A tyrosine on a loop was the lone aromatic residue in the patch of interest on the target, bacterial 50S ribosomal protein L25. The binder was a 63-residue minibinder. Every structure was modelled, and every verdict on binding was a prediction from the modelled interface, not a measurement.

Target sequence: MKEVSIQATERIKKPGKFREKGFVPGVLYGDNIAATTSVKFEELALKKVLTDHGSNAKLWIEFNNNRKFGFIKAVQKDAITGRVIHIDVHLVSKEDDLRLEIPIVFKGEDDLKLRQLQLQVYKSEITVFGKMDLMVDAIYVDVSEKMLGDTITLNDLNFDKQLKVSEKEDEVYGIISNLRIQPTDTAAVDPI

Starting binder: PSEEERYLVIIEFRGEVPGLITPSPKDLEKQVEEYGDENTRELYREAMNSDEPFTITIRRLSR

Backbone model:
Amino acid sequence: MKEVSIQATERIKKPGKFREKGFVPGVLYGDNIAATTSVKFEELALKKVLTDHGSNAKLWIEFNNNRKFGFIKAVQKDAITGRVIHIDVHLVSKEDDLRLEIPIVFKGEDDLKLRQLQLQVYKSEITVFGKMDLMVDAIYVDVSEKMLGDTITLNDLNFDKQLKVSEKEDEVYGIISNLRIQPTDTAAVDPI
Amino acid sequence: PSEEERYLVIIEFRGEVPGLITPSPKDLEKQVEEYGDENTRELYREAMNSDEPFTITIRRLSR
């Protein structure tokens, strides 16, 4: 696995908006730290991490000539510009077991609609325990070729088997059902 | 324990099979209204107003 790292610089928490050009404010917490540590990250470096690894990225934080491992817990973005205005990073040991909720991303729903089918989603996340090294940002499930009456279960989810799943064996994440004719309240149906 | 009961309800009528997950197997009309999507509610009403046979399957899921 390629190691991802970013520099963090300690900052003095001030009232009001953070206004240092080229930097994004954040906090580090966890891993036996008694209090949160206010830091800042270079905006371009942070954007690259988020683009390459998503908003649940696992990475090394280089801080005060030390390296601490963690994952991005929360990303706050400006609703108008879309720029990142704050991030939370949870520090952990890479070898410690963690409990995380990993999102499920369903792909192929448009293909279902072409076949007059739909996916009824009941649960779009899975809780896992395991070492941080084994965690992924999302689990993708392709439903494009699913058949009427199929359910989406744990067997449809592709994840490292070394992760321990904190999910019920008979959990149902969705079902493939008929798409009924409805009033046109969806703006677009792809041609073809 | 604080775990709630969960039931998978599948309605089979005229070749359609919509479903819902609900905390109770009782008073299905209310459960379908509260927990079903619009297609499921429509099919349930059609089935209940029809003289044709239909099937409702209720499966209790693990807590």
């Amino acid at each position: 696995m390629k190691e991802v790292s970013i520099q963090a610089t300690e900052r003095i928490k001030k009232p009001g908006k953070f206004r240092e050009k080229g930097f994004v404010p954040g906090v580090l917490y966890g891993d036996n730290i008694a209090a949160t540590t206010s830091v800042k990250f270079e905006e371009l470096a942070l954007k690259k991490v988020l683009t390459d690894h998503g908003s649940n990225a696992k990475l090394w934080i280089e801080f005060n000539n030390n390296r601490k491992f963690g994952f991005i817990k929360a990303v706050q973005k400006d609703a108008i510009t879309g720029r990142v205005i704050h991030i939370d990073v949870h520090l952990v040991s890479k070898e410690d077991d963690l409990r995380l909720e990993i999102p499920i991303v369903f792909k192929g729903e448009d293909d279902l609609k072409l076949r007059q089918l739909q996916l009824q989603v009941y649960k779009s996340e899975i809780t896992v325990f395991g070492k941080m090294d084994l965690m992924v940002d999302a689990i993708y499930v392709d439903v494009s070729e699913k058949m009427l009456g199929d359910t989406i279960t744990l067997n449809d989810l592709n994840f490292d088997k070394q992760l321990k799943v904190s999910e019920k064996e008979d959990e149902v994440y969705g079902i493939i059902s008929n798409l009924r004719i409805q009033p046109t309240d969806t703006a677009a149906v792809d041609p073809i | 324990p604080s775990e709630e009961e969960r039931y998978l309800v599948i309605i089979e009528f005229r070749g359609e099979v919509p479903g819902l997950i609900t905390p109770s197997p009782k008073d299905l009309e209310k459960q379908v209204e509260e927990y079903g999507d619009e297609n499921t509610r429509e099919l349930y009403r059609e089935a209940m107003n029809s003289d044709e046979p239909f099937t409702i399957t209720i499966r209790r899921l693990s807590r």

The starting binder, which could not be placed reliably on the target, served as the first working design. All swaps were made in the binder.

Lys26→Ser, in a loop, was called as making no real difference to predicted binding. Trading a long, positive side chain for a small hydroxyl left the binder without a settled position, and the swap was not kept.

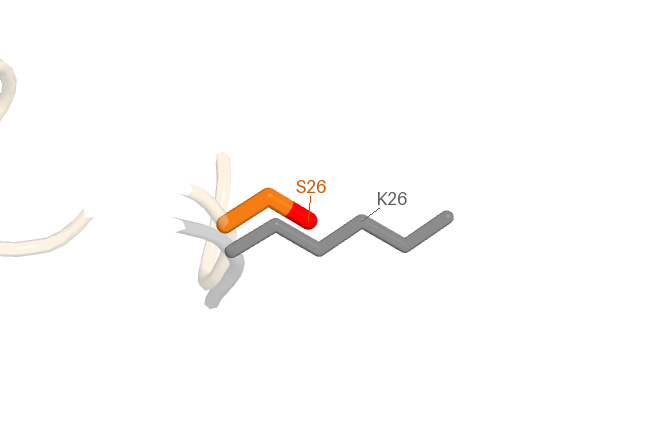
Lys26→Ser, with the old side chain gray and the new one orange; target residues are blue in close-ups, but none is near enough to draw here. Each close-up shows one of several predicted models, with close polar atoms joined by dashes; some don't hold up in repeat predictions, and the text doesn't count them.

With Glu3→Asp in a loop and Leu20→Phe in the second strand, binding would probably have been compromised. One swap shortened an acid and the other made a hydrophobic side chain aromatic. Neither version docked convincingly, so no contacts explained the decline.

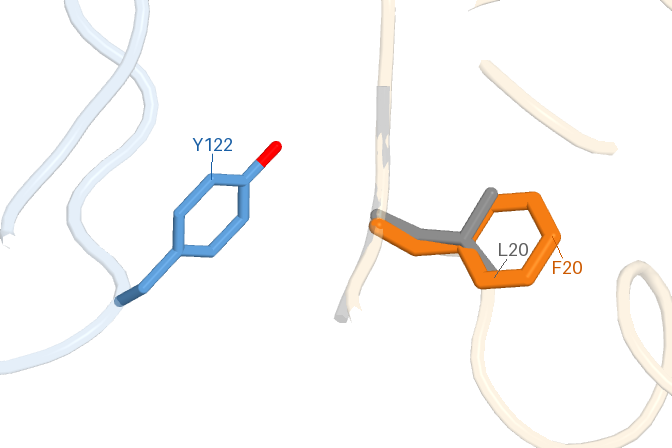
Leu20→Phe, with target Tyr122.

Compared with the working design, the binder carrying Glu16→Trp and Ile21→Val showed a loss of predicted affinity. The second strand exchanged a charge for a bulky ring and lost a methyl group further along. Placement remained uncertain, and the two effects could not be separated.

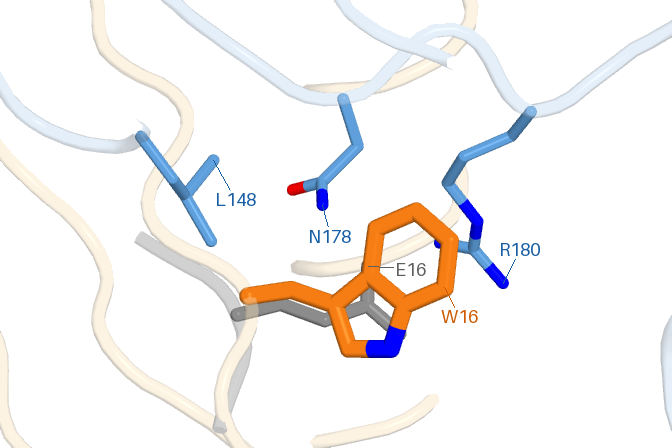
Glu16→Trp, with target Leu148, Asn178 and Arg180.

Predicted affinity for the variant with Arg6→His and Glu16→Lys went down. The loop position lost most of its positive charge, while the strand position turned from negative to positive. There was no trustworthy interface in which to read either change.

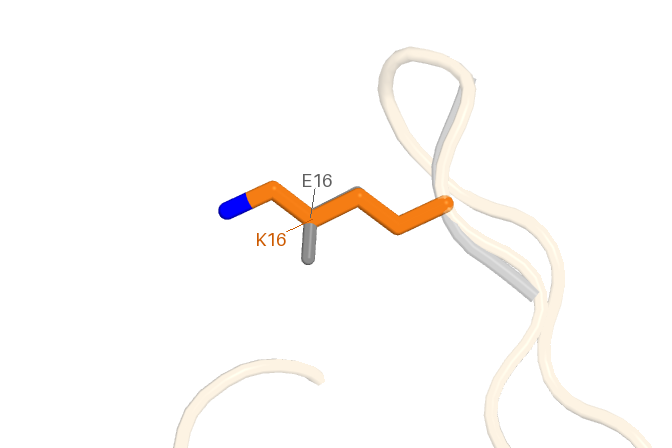
Glu16→Lys, with the old binder laid onto the new pose and no target residue near enough to draw.

In the variant with Arg6→Met and Glu46→Lys, modelled recognition of the target was poorer than in the working design. These swaps neutralized the same loop arginine and reversed a charge on the second helix. The binder again found no clear seat, leaving the cause open.

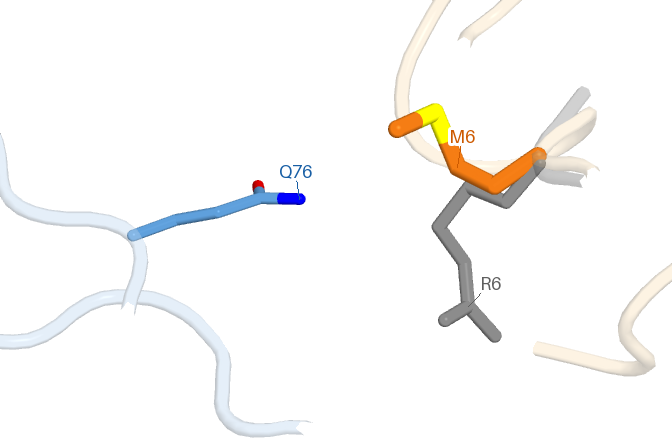
Arg6→Met, with target Gln76 and the old binder laid onto the new pose.

For Ile21→Asp, predicted binding deteriorated relative to the working design. Aspartate generally suits a strand less well than branched, hydrophobic isoleucine, but there were no dependable contacts to interpret. The starting sequence remained the working design.

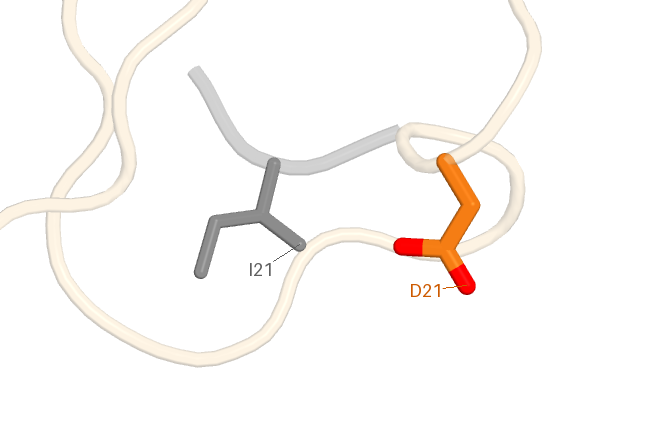
Ile21→Asp, with the old binder laid onto the new pose and no target residue in drawing range.

Leu8→Phe, in the first strand, was called far better for predicted binding. Where the leucine version had no defined placement, the new ring nestled against target Tyr122, Thr151, Val172 and Ile175. A larger, flatter side chain probably filled this mostly hydrophobic patch well enough to anchor the binder. The variant became the working design.

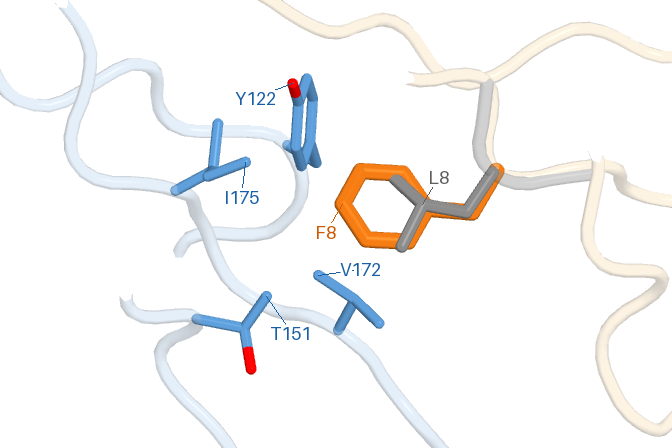
Leu8→Phe, with target Tyr122, Thr151, Val172 and Ile175.

Had Gly19→Arg and Thr40→Ile been adopted, binding would have been severely compromised, according to the prediction. In the second strand, Gly19 had made backbone hydrogen bonds to target Gln120 and Tyr122, and Thr40 on the second helix had also bonded to that glutamine. The variant lost its defined placement. Arginine may have crowded a close backbone approach, and isoleucine lacked threonine's hydroxyl, but neither swap was tested alone.

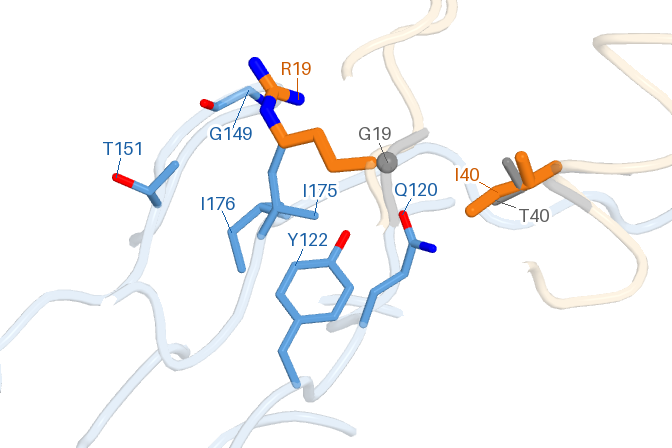
Gly19→Arg and Thr40→Ile laid onto the earlier design's pose, with target residues including Gln120 and Tyr122.

Against the working design, the binder carrying Ile10→Lys showed a large loss of computed affinity. Ile10, two places along the strand from Phe8, had rested on target Ile175, and with lysine the complex was no longer convincing. A charge was probably too costly to bury against that nonpolar side chain.

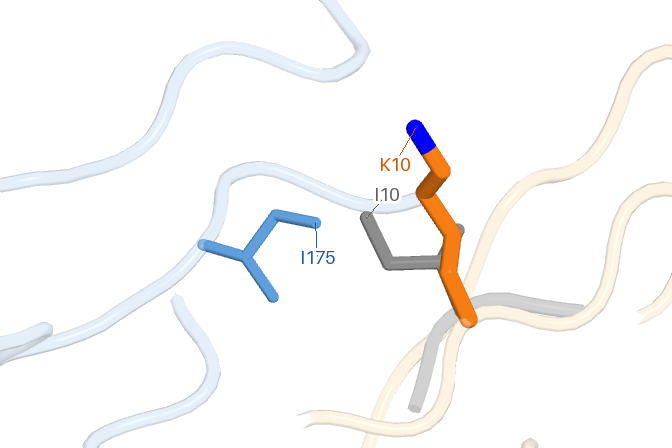
Ile10→Lys laid onto the earlier design's pose, with target Ile175.

Predicted affinity for the Asn39→Ala variant fell. This second-helix position lay against target Arg180 both before and after, so the contacts alone did not explain the drop. Asparagine's amide may have offered the arginine a fuller, more polar surface than a methyl group could.

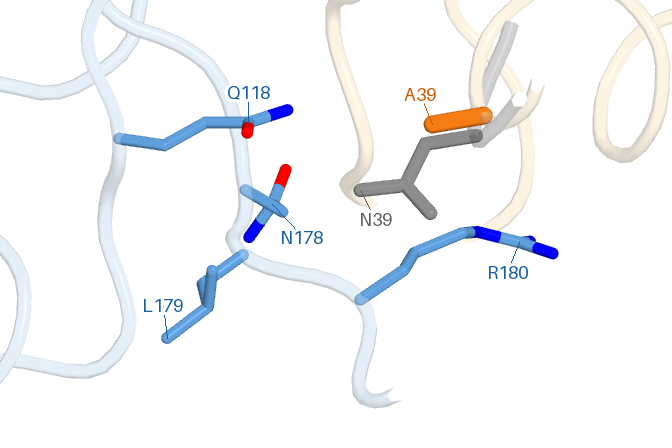
Asn39→Ala, with target Gln118, Asn178, Leu179 and Arg180.

In the variant with Asn39→Glu and Ser62→Tyr, predicted recognition was far poorer than in the working design. Asn39 had touched target Arg180, while Ser62, in the terminal loop, had leaned on target Lys168 and made backbone and side-chain hydrogen bonds to target Asp170. No reliable arrangement survived. Tyrosine may have been too bulky for serine's place, although the glutamate, attractive as it looked beside an arginine, could also have been responsible.

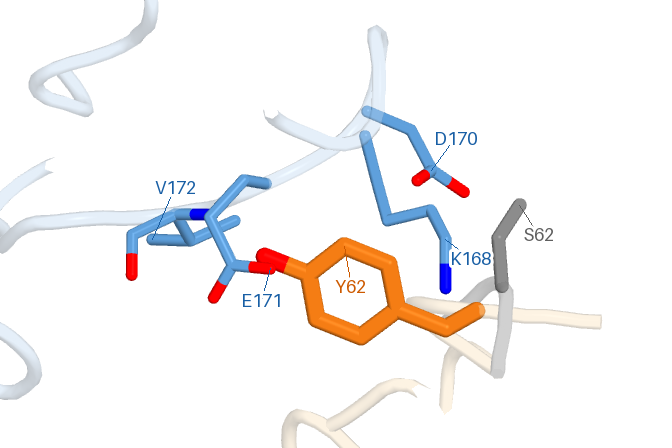
Ser62→Tyr laid onto the earlier design's pose, with target Lys168, Asp170, Glu171 and Val172.

For Ile21→Tyr, modelled binding deteriorated sharply. Ile21 had pressed against target Tyr122, and the variant could not be docked with confidence. The spot seemed to prefer a compact hydrophobic side chain to a long ring with a polar tip.

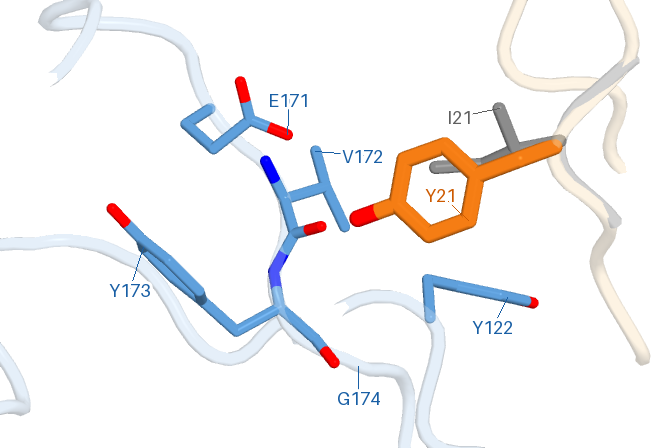
Ile21→Tyr laid onto the earlier design's pose, with target residues including Tyr122, Glu171 and Val172.

Glu12→Ser, in the first strand, was called about even in predicted binding. Neither side chain kept a lasting contact with the target, which probably explained the tolerance. Elsewhere, binder Asp37 came to rest against target Gln120 without evident benefit. The working design still carried only Leu8→Phe.

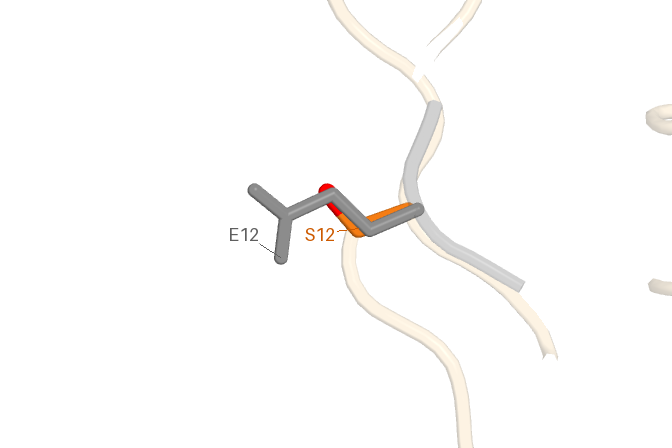
Glu12→Ser, with no target residue close enough to draw.

With Val17→Ser and Ile21→Tyr together, binding was expected to be badly compromised. Val17, in the second strand, had touched target Leu148 and made a backbone hydrogen bond to target Asn178, while Ile21 had met target Tyr122. The variant had no dependable placement. Serine removed hydrophobic surface, but the tyrosine swap had already caused a large predicted loss alone, so serine's share was unknown.

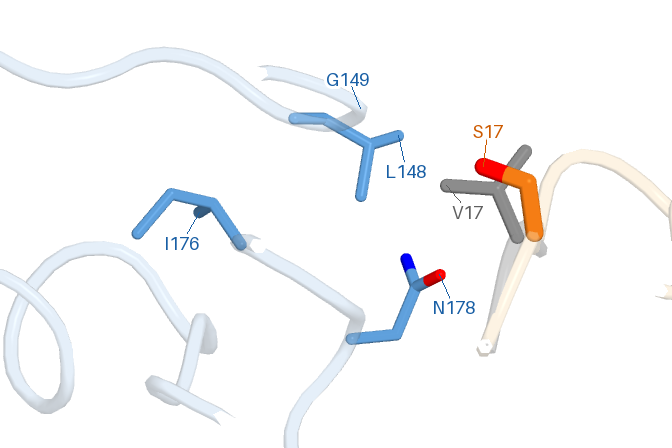
Val17→Ser laid onto the earlier design's pose, with target Leu148, Gly149, Ile176 and Asn178.

Compared with the working design, the binder carrying Pro18→Phe and Thr55→Glu showed a large gain in predicted affinity. Pro18, in the second strand, had only grazed target Gln120 and Ser177. Phenylalanine lay against both and also reached target Asn178 and Arg180. Its broad face plausibly suited the flat amide and guanidinium groups there, and removing proline may have eased the strand's geometry. Position 55, in the third strand, made no persistent target contact in either form. Both swaps entered the working design.

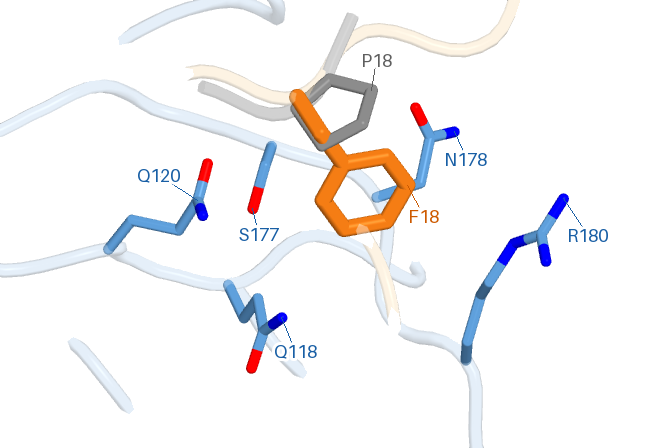
Pro18→Phe, with target Gln118, Gln120, Ser177, Asn178 and Arg180.

Predicted affinity for the Phe18→Pro variant dropped steeply. The packing against target Asn178 and Arg180 disappeared, leaving only a light brush with Gln120 and Ser177. Because binder Glu55 stayed in place, this reversal isolated position 18 and pointed to the phenylalanine as the main source of the preceding gain. Phe18 was retained.

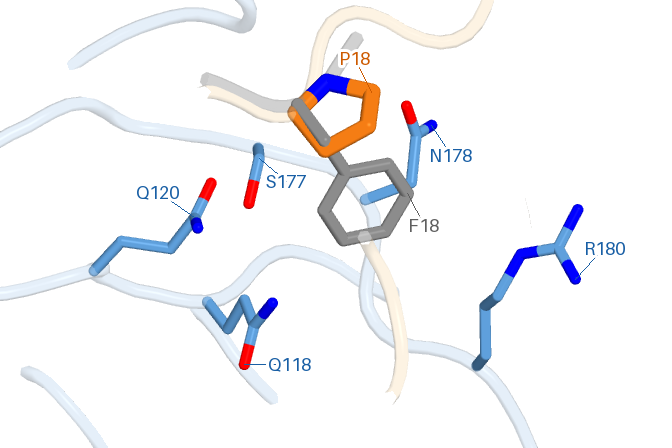
Phe18→Pro, with target Gln118, Gln120, Ser177, Asn178 and Arg180.

The best design overall carried Leu8→Phe, Pro18→Phe and Thr55→Glu. It had a confidently modelled interface and was predicted to bind far better than the starting binder.

Final binder: PSEEERYFVIIEFRGEVFGLITPSPKDLEKQVEEYGDENTRELYREAMNSDEPFEITIRRLSR

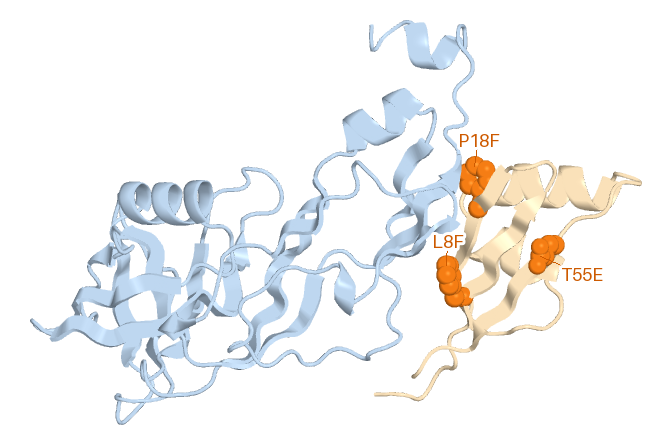
The whole final complex, with the target pale blue, the binder pale orange and the side chains that differ from the start as orange spheres.

The predictions favored two aromatic anchors on the binder: Phe8 in the target patch formed by Tyr122, Thr151, Val172 and Ile175, and Phe18 across target Gln120, Ser177, Asn178 and Arg180. Beside them, they favored branched hydrophobic side chains, with Ile10 on target Ile175 and Ile21 on target Tyr122. The second strand supplied backbone hydrogen bonds through Val17, Gly19 and Leu20, a close approach that probably called for keeping position 19 small.

Polar residues completed the modelled interface. Target Arg180 met binder Asn39, which was preferred to alanine, and formed salt bridges with binder Glu16, Glu42 and Glu46. Binder Asp37 and Thr40 bonded to target Gln120, binder Arg6 paired with target Glu171, and binder Ser62 and Arg63 held the target loop bearing Lys168 and Asp170. Most of these were never tested singly.

The predictions argued against leucine at binder position 8, proline at 18, lysine at 10, and aspartate or tyrosine at 21. Less certainly, since those swaps came in pairs, they also argued against added bulk at 19 or 62 and against losing the hydroxyl at 40.